# Side-chain changes in a minibinder against Duncaniella RimP

A phenylalanine at the very end of the target chain marks one edge of this binding site, which also takes in nearby aromatic residues and several loops. The target is the ribosome maturation factor RimP from Duncaniella, and the binder is a helical miniprotein of 89 residues. Every structure and every verdict on binding here is predicted, not measured.

Target sequence: MIEREKIAGLVERAIESTDAYVVDVTVSEDNDIVVELDSATGVDLDFCSEVNRLLNEALDRDVEDYSLEVGTASLSAPFKVRRQYEKHIGDDVDVLTCDGRKLKGRLTSVSEDGSEFTIEVTRKVKLAGEKRPRQVAEPLTLAVADCRQVAYHFDF

Starting binder sequence: GIPELEEEAEKLLKELYALVEQIKDPEDKEEFMQKYELASEDFELIKAHRAGGNPALRMEKEYLLEKLIKKQKEIKKELEEYLIKQANQ

Co-folded model of the target and the binder:
Amino acid sequence: MIEREKIAGLVERAIESTDAYVVDVTVSEDNDIVVELDSATGVDLDFCSEVNRLLNEALDRDVEDYSLEVGTASLSAPFKVRRQYEKHIGDDVDVLTCDGRKLKGRLTSVSEDGSEFTIEVTRKVKLAGEKRPRQVAEPLTLAVADCRQVAYHFDF
Amino acid sequence: GIPELEEEAEKLLKELYALVEQIKDPEDKEEFMQKYELASEDFELIKAHRAGGNPALRMEKEYLLEKLIKKQKEIKKELEEYLIKQANQ
Repeated sequence: MIEREKIAGLVERAIESTDAYVVDVTVSEDNDIVVELDSATGVDLDFCSEVNRLLNEALDRDVEDYSLEVGTASLSAPFKVRRQYEKHIGDDVDVLTCDGRKLKGRLTSVSEDGSEFTIEVTRKVKLAGEKRPRQVAEPLTLAVADCRQVAYHFDF
Repeated sequence: GIPELEEEAEKLLKELYALVEQIKDPEDKEEFMQKYELASEDFELIKAHRAGGNPALRMEKEYLLEKLIKKQKEIKKELEEYLIKQANQ
């Protein structure tokens, strides 16, 4: 059984000189290895294929059988690591809390340890006598542990 | 395909900006400019995403581009209707 930490270490070495980072590494009991990467500029198939090649060189099928998939994070997928929050500072995000609240706001910060993040929630307030509503933005700090999903918000 | 969808989305963004520039009321102009800016931000994120040859990621990128173009066309229709009203004042 191949250790997840061995795969993570090999991947980190393979991407060390790039702006890429690991989003997820999973290893099943059957040695089905899945590596998910991302970067500020995006990763492509050629990059993922090179990481796949390097990992296959470091692993020995004569010792242990395995399957290996290296891919990029989906744009629509929920965030899994602090670097994804950091990538999207300044962007609108959708938040689904564990208690079922659905929030939308502009991501302004993520804590250094990745345990909390802050969004600005905007609402329109129409004052008496005014033709148009005013926008009021209020910060809201949330614990990552209290959220089921946080993902980039497309304005569709 | 993806290159054609990206070209269409970029063309629509240029058209949206040109229409917003014709708005006379500064508050209305700012409101439509915000719609333009959100569409532009979505486009830049989708465009920068590299799906390579991965079929699932290519399908996602195509889907997102198609949704973006639909939204851009909705905004364009709103702008054109607004400008007709502005011209009749």

Each mutant makes one change to the running best and is compared with it. The starting binder is the first running best.

## K71->F

Changing K71 in binder helix 3 to phenylalanine leaves the ranking about the same. The lysine already rests against target F156, and the ring keeps that contact while reaching target D155. Binder D42 also meets both residues, which puts its negative charge near that of D155 and may offset the added packing.

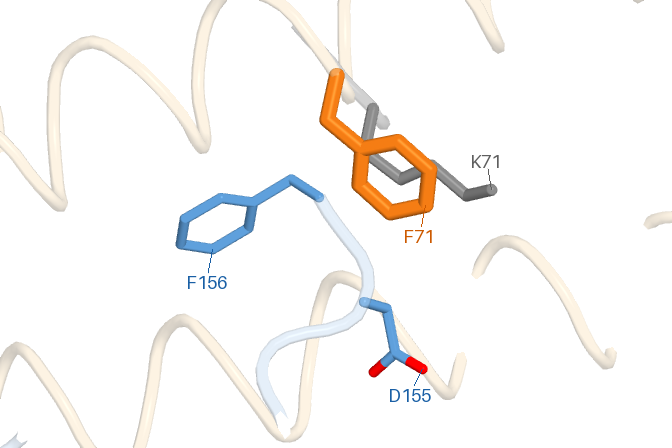
K71->F beside target D155 and F156, with the old side chain gray, the new one orange and target residues blue. In every panel, a dashed line is a polar contact in that particular model; some don't hold up in repeat predictions, and the text doesn't count them.

## E41->W

With E41->W in binder helix 2, predicted affinity holds level. The glutamate only grazes target Y152, whereas tryptophan lies against Y152 and D91 and hydrogen bonds to D91. Binder E60 also gains contact with target L75. The contacts do not explain why these additions bring no benefit.

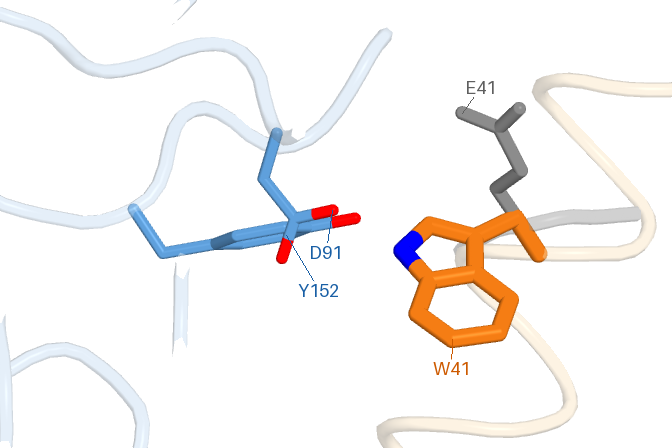
E41->W with target D91 and Y152.

## V20->I

The calculation is indifferent to V20->I in binder helix 1. Neither side chain keeps a steady contact with the target, so the extra carbon probably has no bearing on the interface.

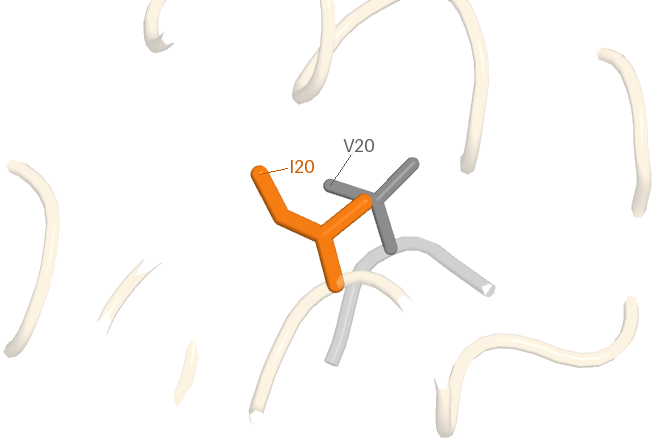
V20->I, with no target residue near enough to draw.

## Q34->D

Q34->D, in binder helix 2, is expected neither to help nor to hurt. Glutamine just brushes target Q135, and the shorter, charged aspartate has no lasting partner. So faint a contact appears to cost little when lost.

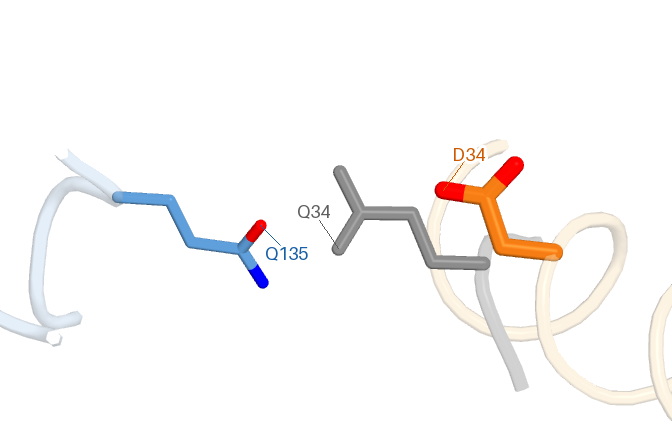
Q34->D near target Q135.

## L68->M

The mutant with L68->M in binder helix 3 ranks alongside the running best. Methionine, a flexible hydrophobic residue of similar size, covers target F156 as leucine does. A salt bridge also appears between binder D25 and target K131, without moving the result.

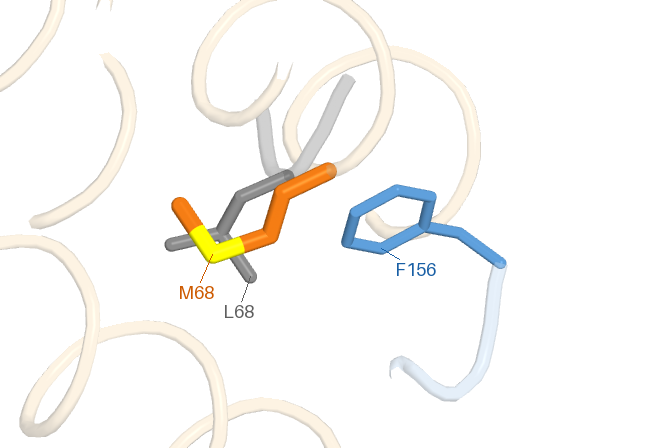
L68->M beside target F156.

## L57->F

Predicted affinity is essentially unchanged by L57->F in binder helix 3. Both side chains sit against target T72 and S74. These small, polar loop residues may offer a ring little more surface than leucine already uses.

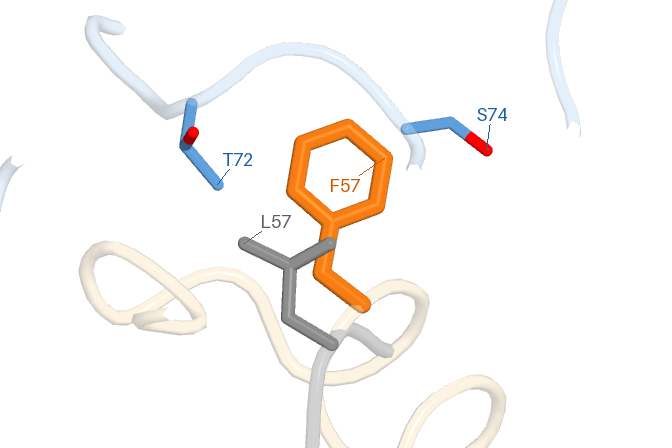
L57->F with target T72 and S74.

## L64->R

L64->R, in binder helix 3, is strongly disfavored by the calculation. Leucine nestles among target L75, F154 and F156, while arginine keeps L75 and F154 but loses F156. The likely cost is a charged group in hydrophobic surroundings.

Elsewhere, binder L57 leaves target T72, and binder D42 comes near the like charge of target D155. A salt bridge from binder E31 to target R132 and a hydrogen bond from binder H49 to T72 do not make up the loss. L64 stays.

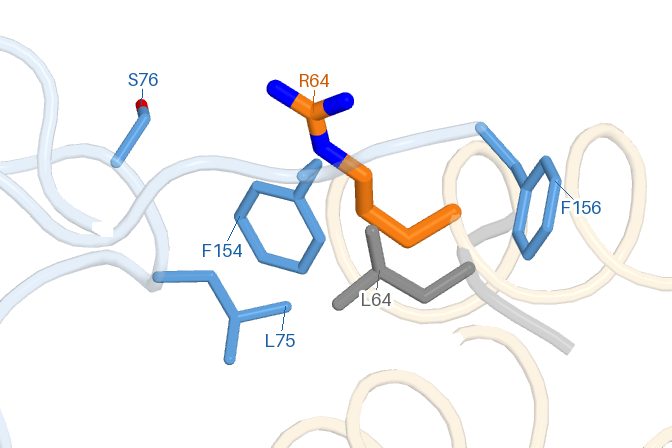
L64->R among target L75, S76, F154 and F156.

## K71->M

Methionine in place of K71 in binder helix 3 makes no clear difference to the ranking. Like phenylalanine, it touches target D155 as well as F156, and binder D42 again meets both, close to the charge of D155. Lysine, phenylalanine and methionine all offer nonpolar atoms to F156, which may be all this position needs.

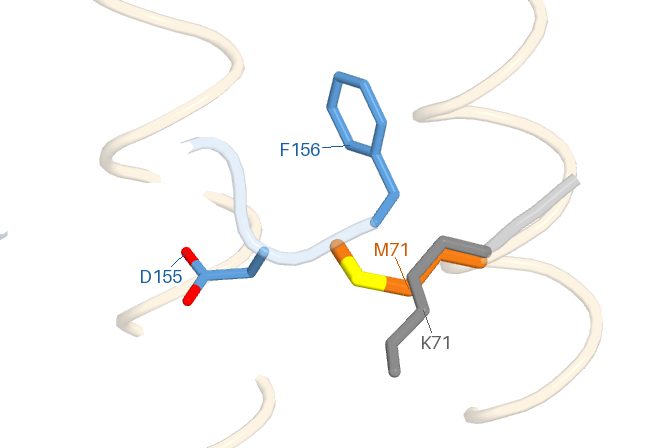
K71->M beside target D155 and F156.

## Q34->E

By the model, Q34->E in helix 2 leaves the binder about as likely to bind. Glutamate matches glutamine in length, yet it too loses the faint contact with target Q135. With both acids tolerated, this position seems to contribute little. The starting binder remains the running best.

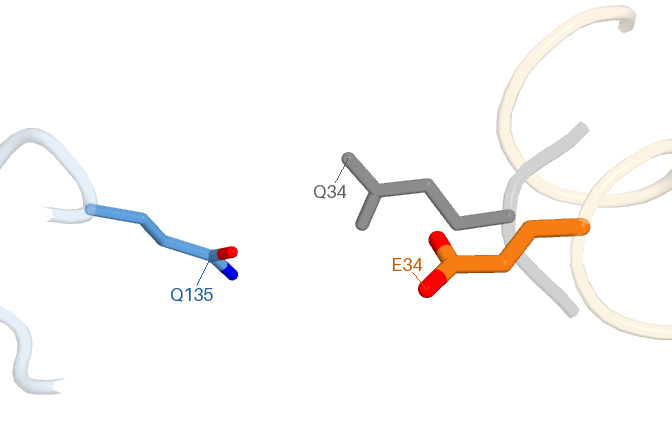
Q34->E near target Q135.

## L45->Y

Predicted affinity increases with L45->Y in binder helix 2. The leucine contacts target L75, H88, Y152 and F154. Tyrosine keeps them all and adds a hydrogen bond to the backbone of L75. Binder H49 also gains a hydrogen bond to target K87, and binder E60 settles against L75.

Tyrosine plausibly suits this pocket because its ring preserves the packing while its hydroxyl can reach a polar backbone group. This mutant becomes the running best.

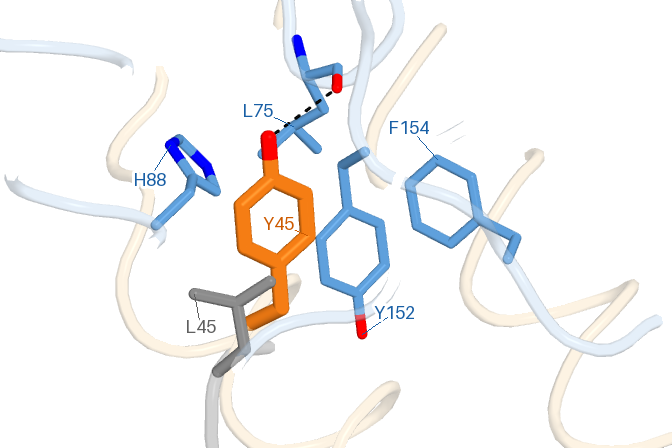
Binder L45->Y among target L75, H88, Y152 and F154.

## D42->F

Made on the Y45 design, D42->F in binder helix 2 ranks far lower. Aspartate lies against target F154 and hydrogen bonds to Y152 and the backbone of D155. Phenylalanine spreads over Y152, F154, D155 and F156, and binder H49 picks up target T41, but the ring cannot replace the hydrogen bonds. They appear to matter more than added packing, even among aromatic neighbors. D42 is retained.

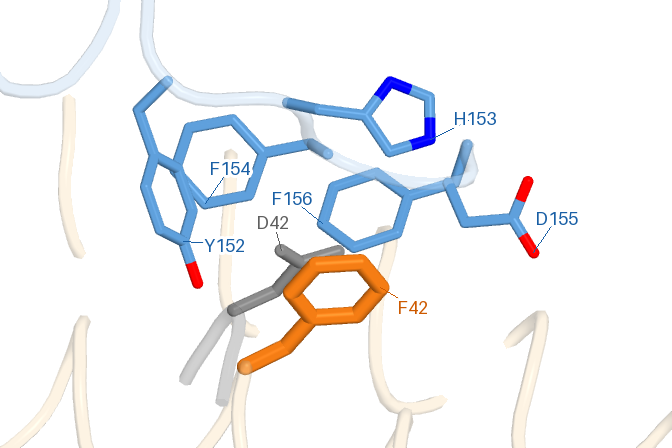
D42->F with target Y152, H153, F154, D155 and F156.

## R50->D

The calculation favors R50->D, in the loop between binder helices 2 and 3. Arginine rests against target D44. Aspartate keeps that contact, touches target L45 and hydrogen bonds to its backbone. Binder H49 trades its hydrogen bond with target K87 for one with the backbone of target A73, binder N54 bonds to target E69, and binder K61 meets target L75.

Charge alone would argue against an acid beside D44. A short side chain that accepts a backbone hydrogen bond, together with the rearranged contacts nearby, may outweigh that cost. D50 joins Y45 in the running best.

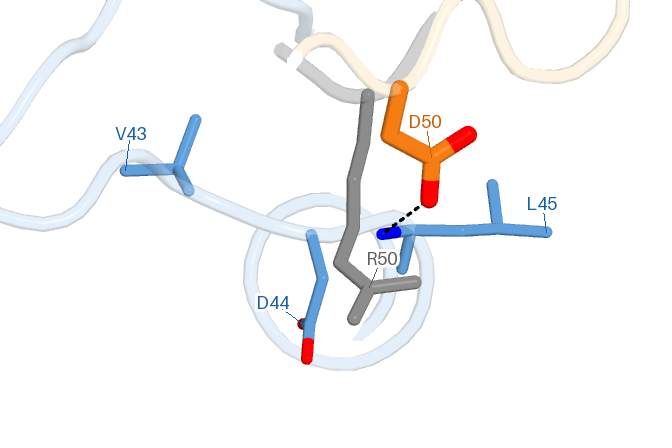
R50->D beside target V43, D44 and L45.

## D42->F again

With D50 now in place, D42->F again sharply decreases predicted affinity. The ring contacts target Y152, F154, D155 and F156 at the price of the same hydrogen bonds. This time the binder loop shifts too: D50 loses target L45 and sits near the like charge of target D44, while binder H49 returns from target A73 to K87. A large loss in both backgrounds supports reading D42 as a polar anchor, and it stays.

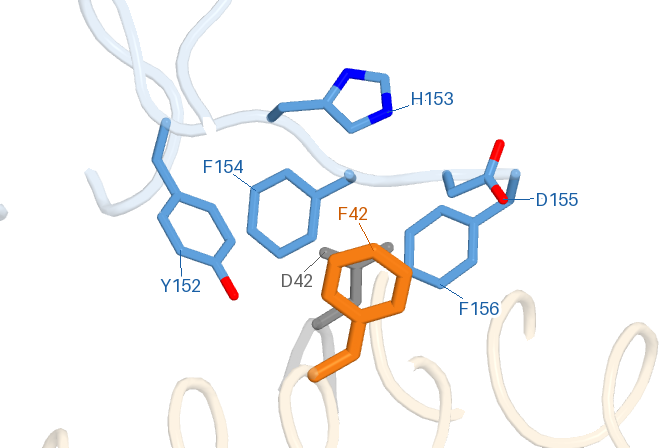
D42->F in the D50 design, with target Y152, H153, F154, D155 and F156.

## E31->H

E31->H, in binder helix 2, ranks about level with the running best. A salt bridge to target R132 gives way to simple packing, and binder D50 loses its packing against target L45. Binder D25, E27 and D28 pair with R132 from the start, so another acid may be redundant.

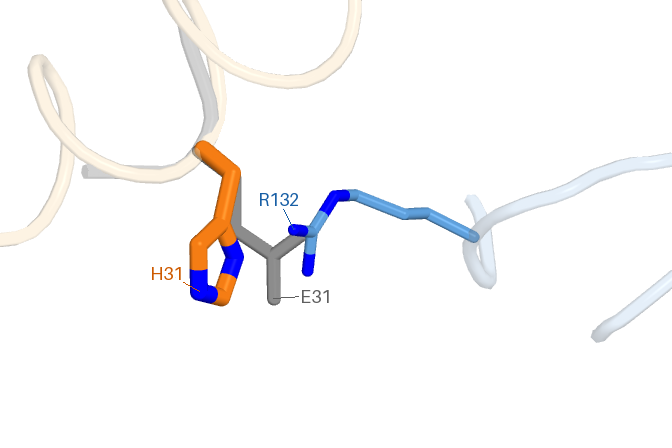
E31->H beside target R132.

## I46->T

The change I46->T in binder helix 2 is expected to hurt. Isoleucine presses against target F154, whereas the smaller, more polar threonine only skims F154 and L75. The hydrogen bond from binder N54 to target E69 disappears, as does the contact of binder K61 with L75. Hydrophobic bulk probably helps seat this end of the helix, and I46 is kept.

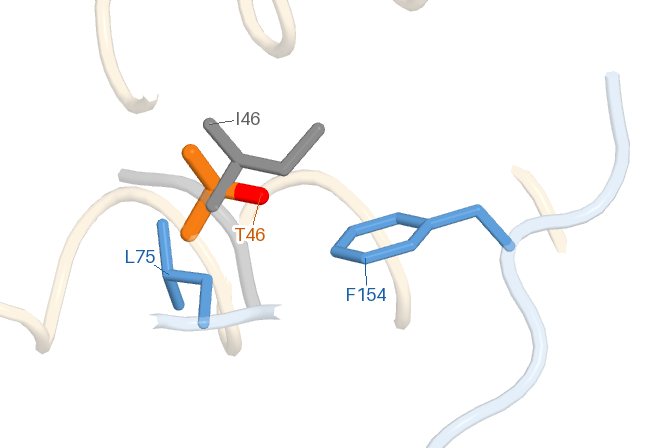
I46->T with target L75 and F154.

## G52->L

G52->L, in the loop after helix 2, makes the binder more likely to bind, by the model. Glycine, with no side chain, scarcely reaches target L45. Leucine fits against target D44, L45, C48, G71 and T72. Binder D50 gives up its packing and backbone hydrogen bond with target L45, so filling this partly hydrophobic patch seems worth more than those contacts. L52 is carried into the running best.

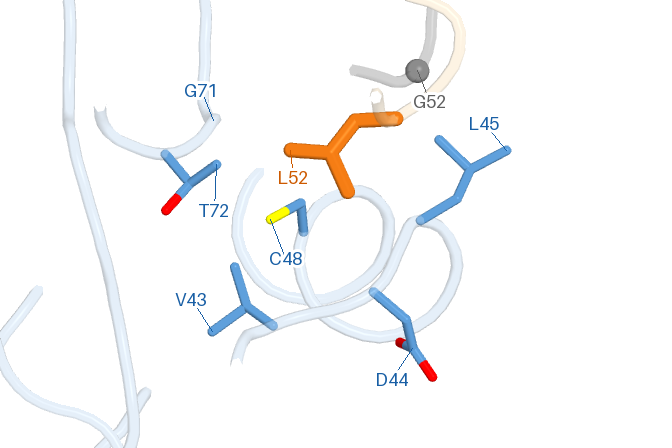
G52->L among target V43, D44, L45, C48, G71 and T72.

## E31->D

Shortening E31 to aspartate in binder helix 2 leaves predicted affinity about where it is. In the L52 design the glutamate has no steady partner, while aspartate forms a salt bridge with target R132. Binder D42 also gains packing against target Y152. As with histidine, the result seems insensitive to a salt bridge here, and E31 stays.

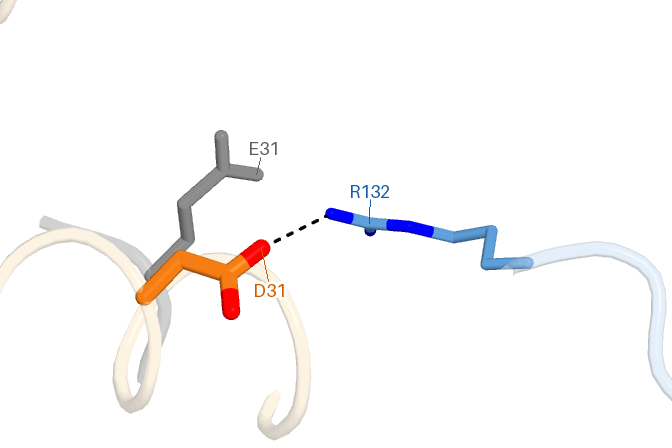
E31->D beside target R132.

## The resulting design

The overall best design combines L45->Y, R50->D and G52->L. It ranks far higher than the starting binder, and its interface is predicted with confidence.

Final binder sequence: GIPELEEEAEKLLKELYALVEQIKDPEDKEEFMQKYELASEDFEYIKAHDALGNPALRMEKEYLLEKLIKKQKEIKKELEEYLIKQANQ

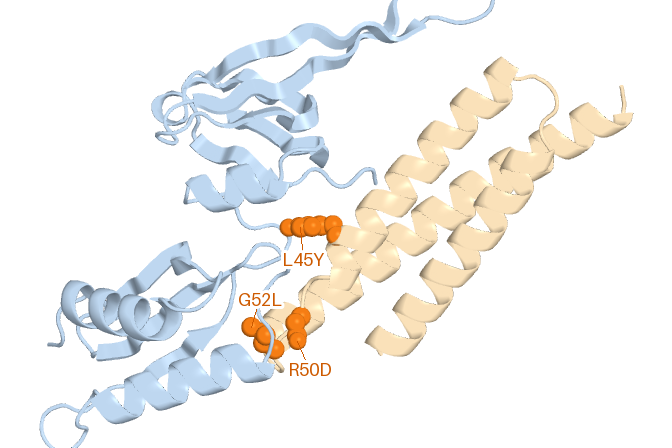
The whole final complex, with the target pale blue, the binder pale orange and the side chains that differ from the start as orange spheres.

## What this target wants from a binder

The predictions favor hydrophobic cover over target L75, F154 and F156, with leucine at binder position 64 and isoleucine at 46. Within this region they also favor well-placed hydrogen bonds: tyrosine at binder position 45 reaches the backbone of target L75, and aspartate at 42 links to target Y152 and the backbone of D155. Binder E60 bonds to the target loop from S74 to S76, though no mutant tests its importance.

In the binder loop, the calculation prefers leucine to glycine at 52, against target L45 and C48. It also prefers aspartate to arginine at 50, although that comparison is made only before L52 is present.

Binder positions 20, 31, 34, 41, 57, 68 and 71 tolerate the changes tried, and extra contacts there bring no predicted gain. The changes to avoid, by the model, are a charged arginine at 64, a phenylalanine that removes the hydrogen bonds at 42 and, less severely, a small polar threonine at 46.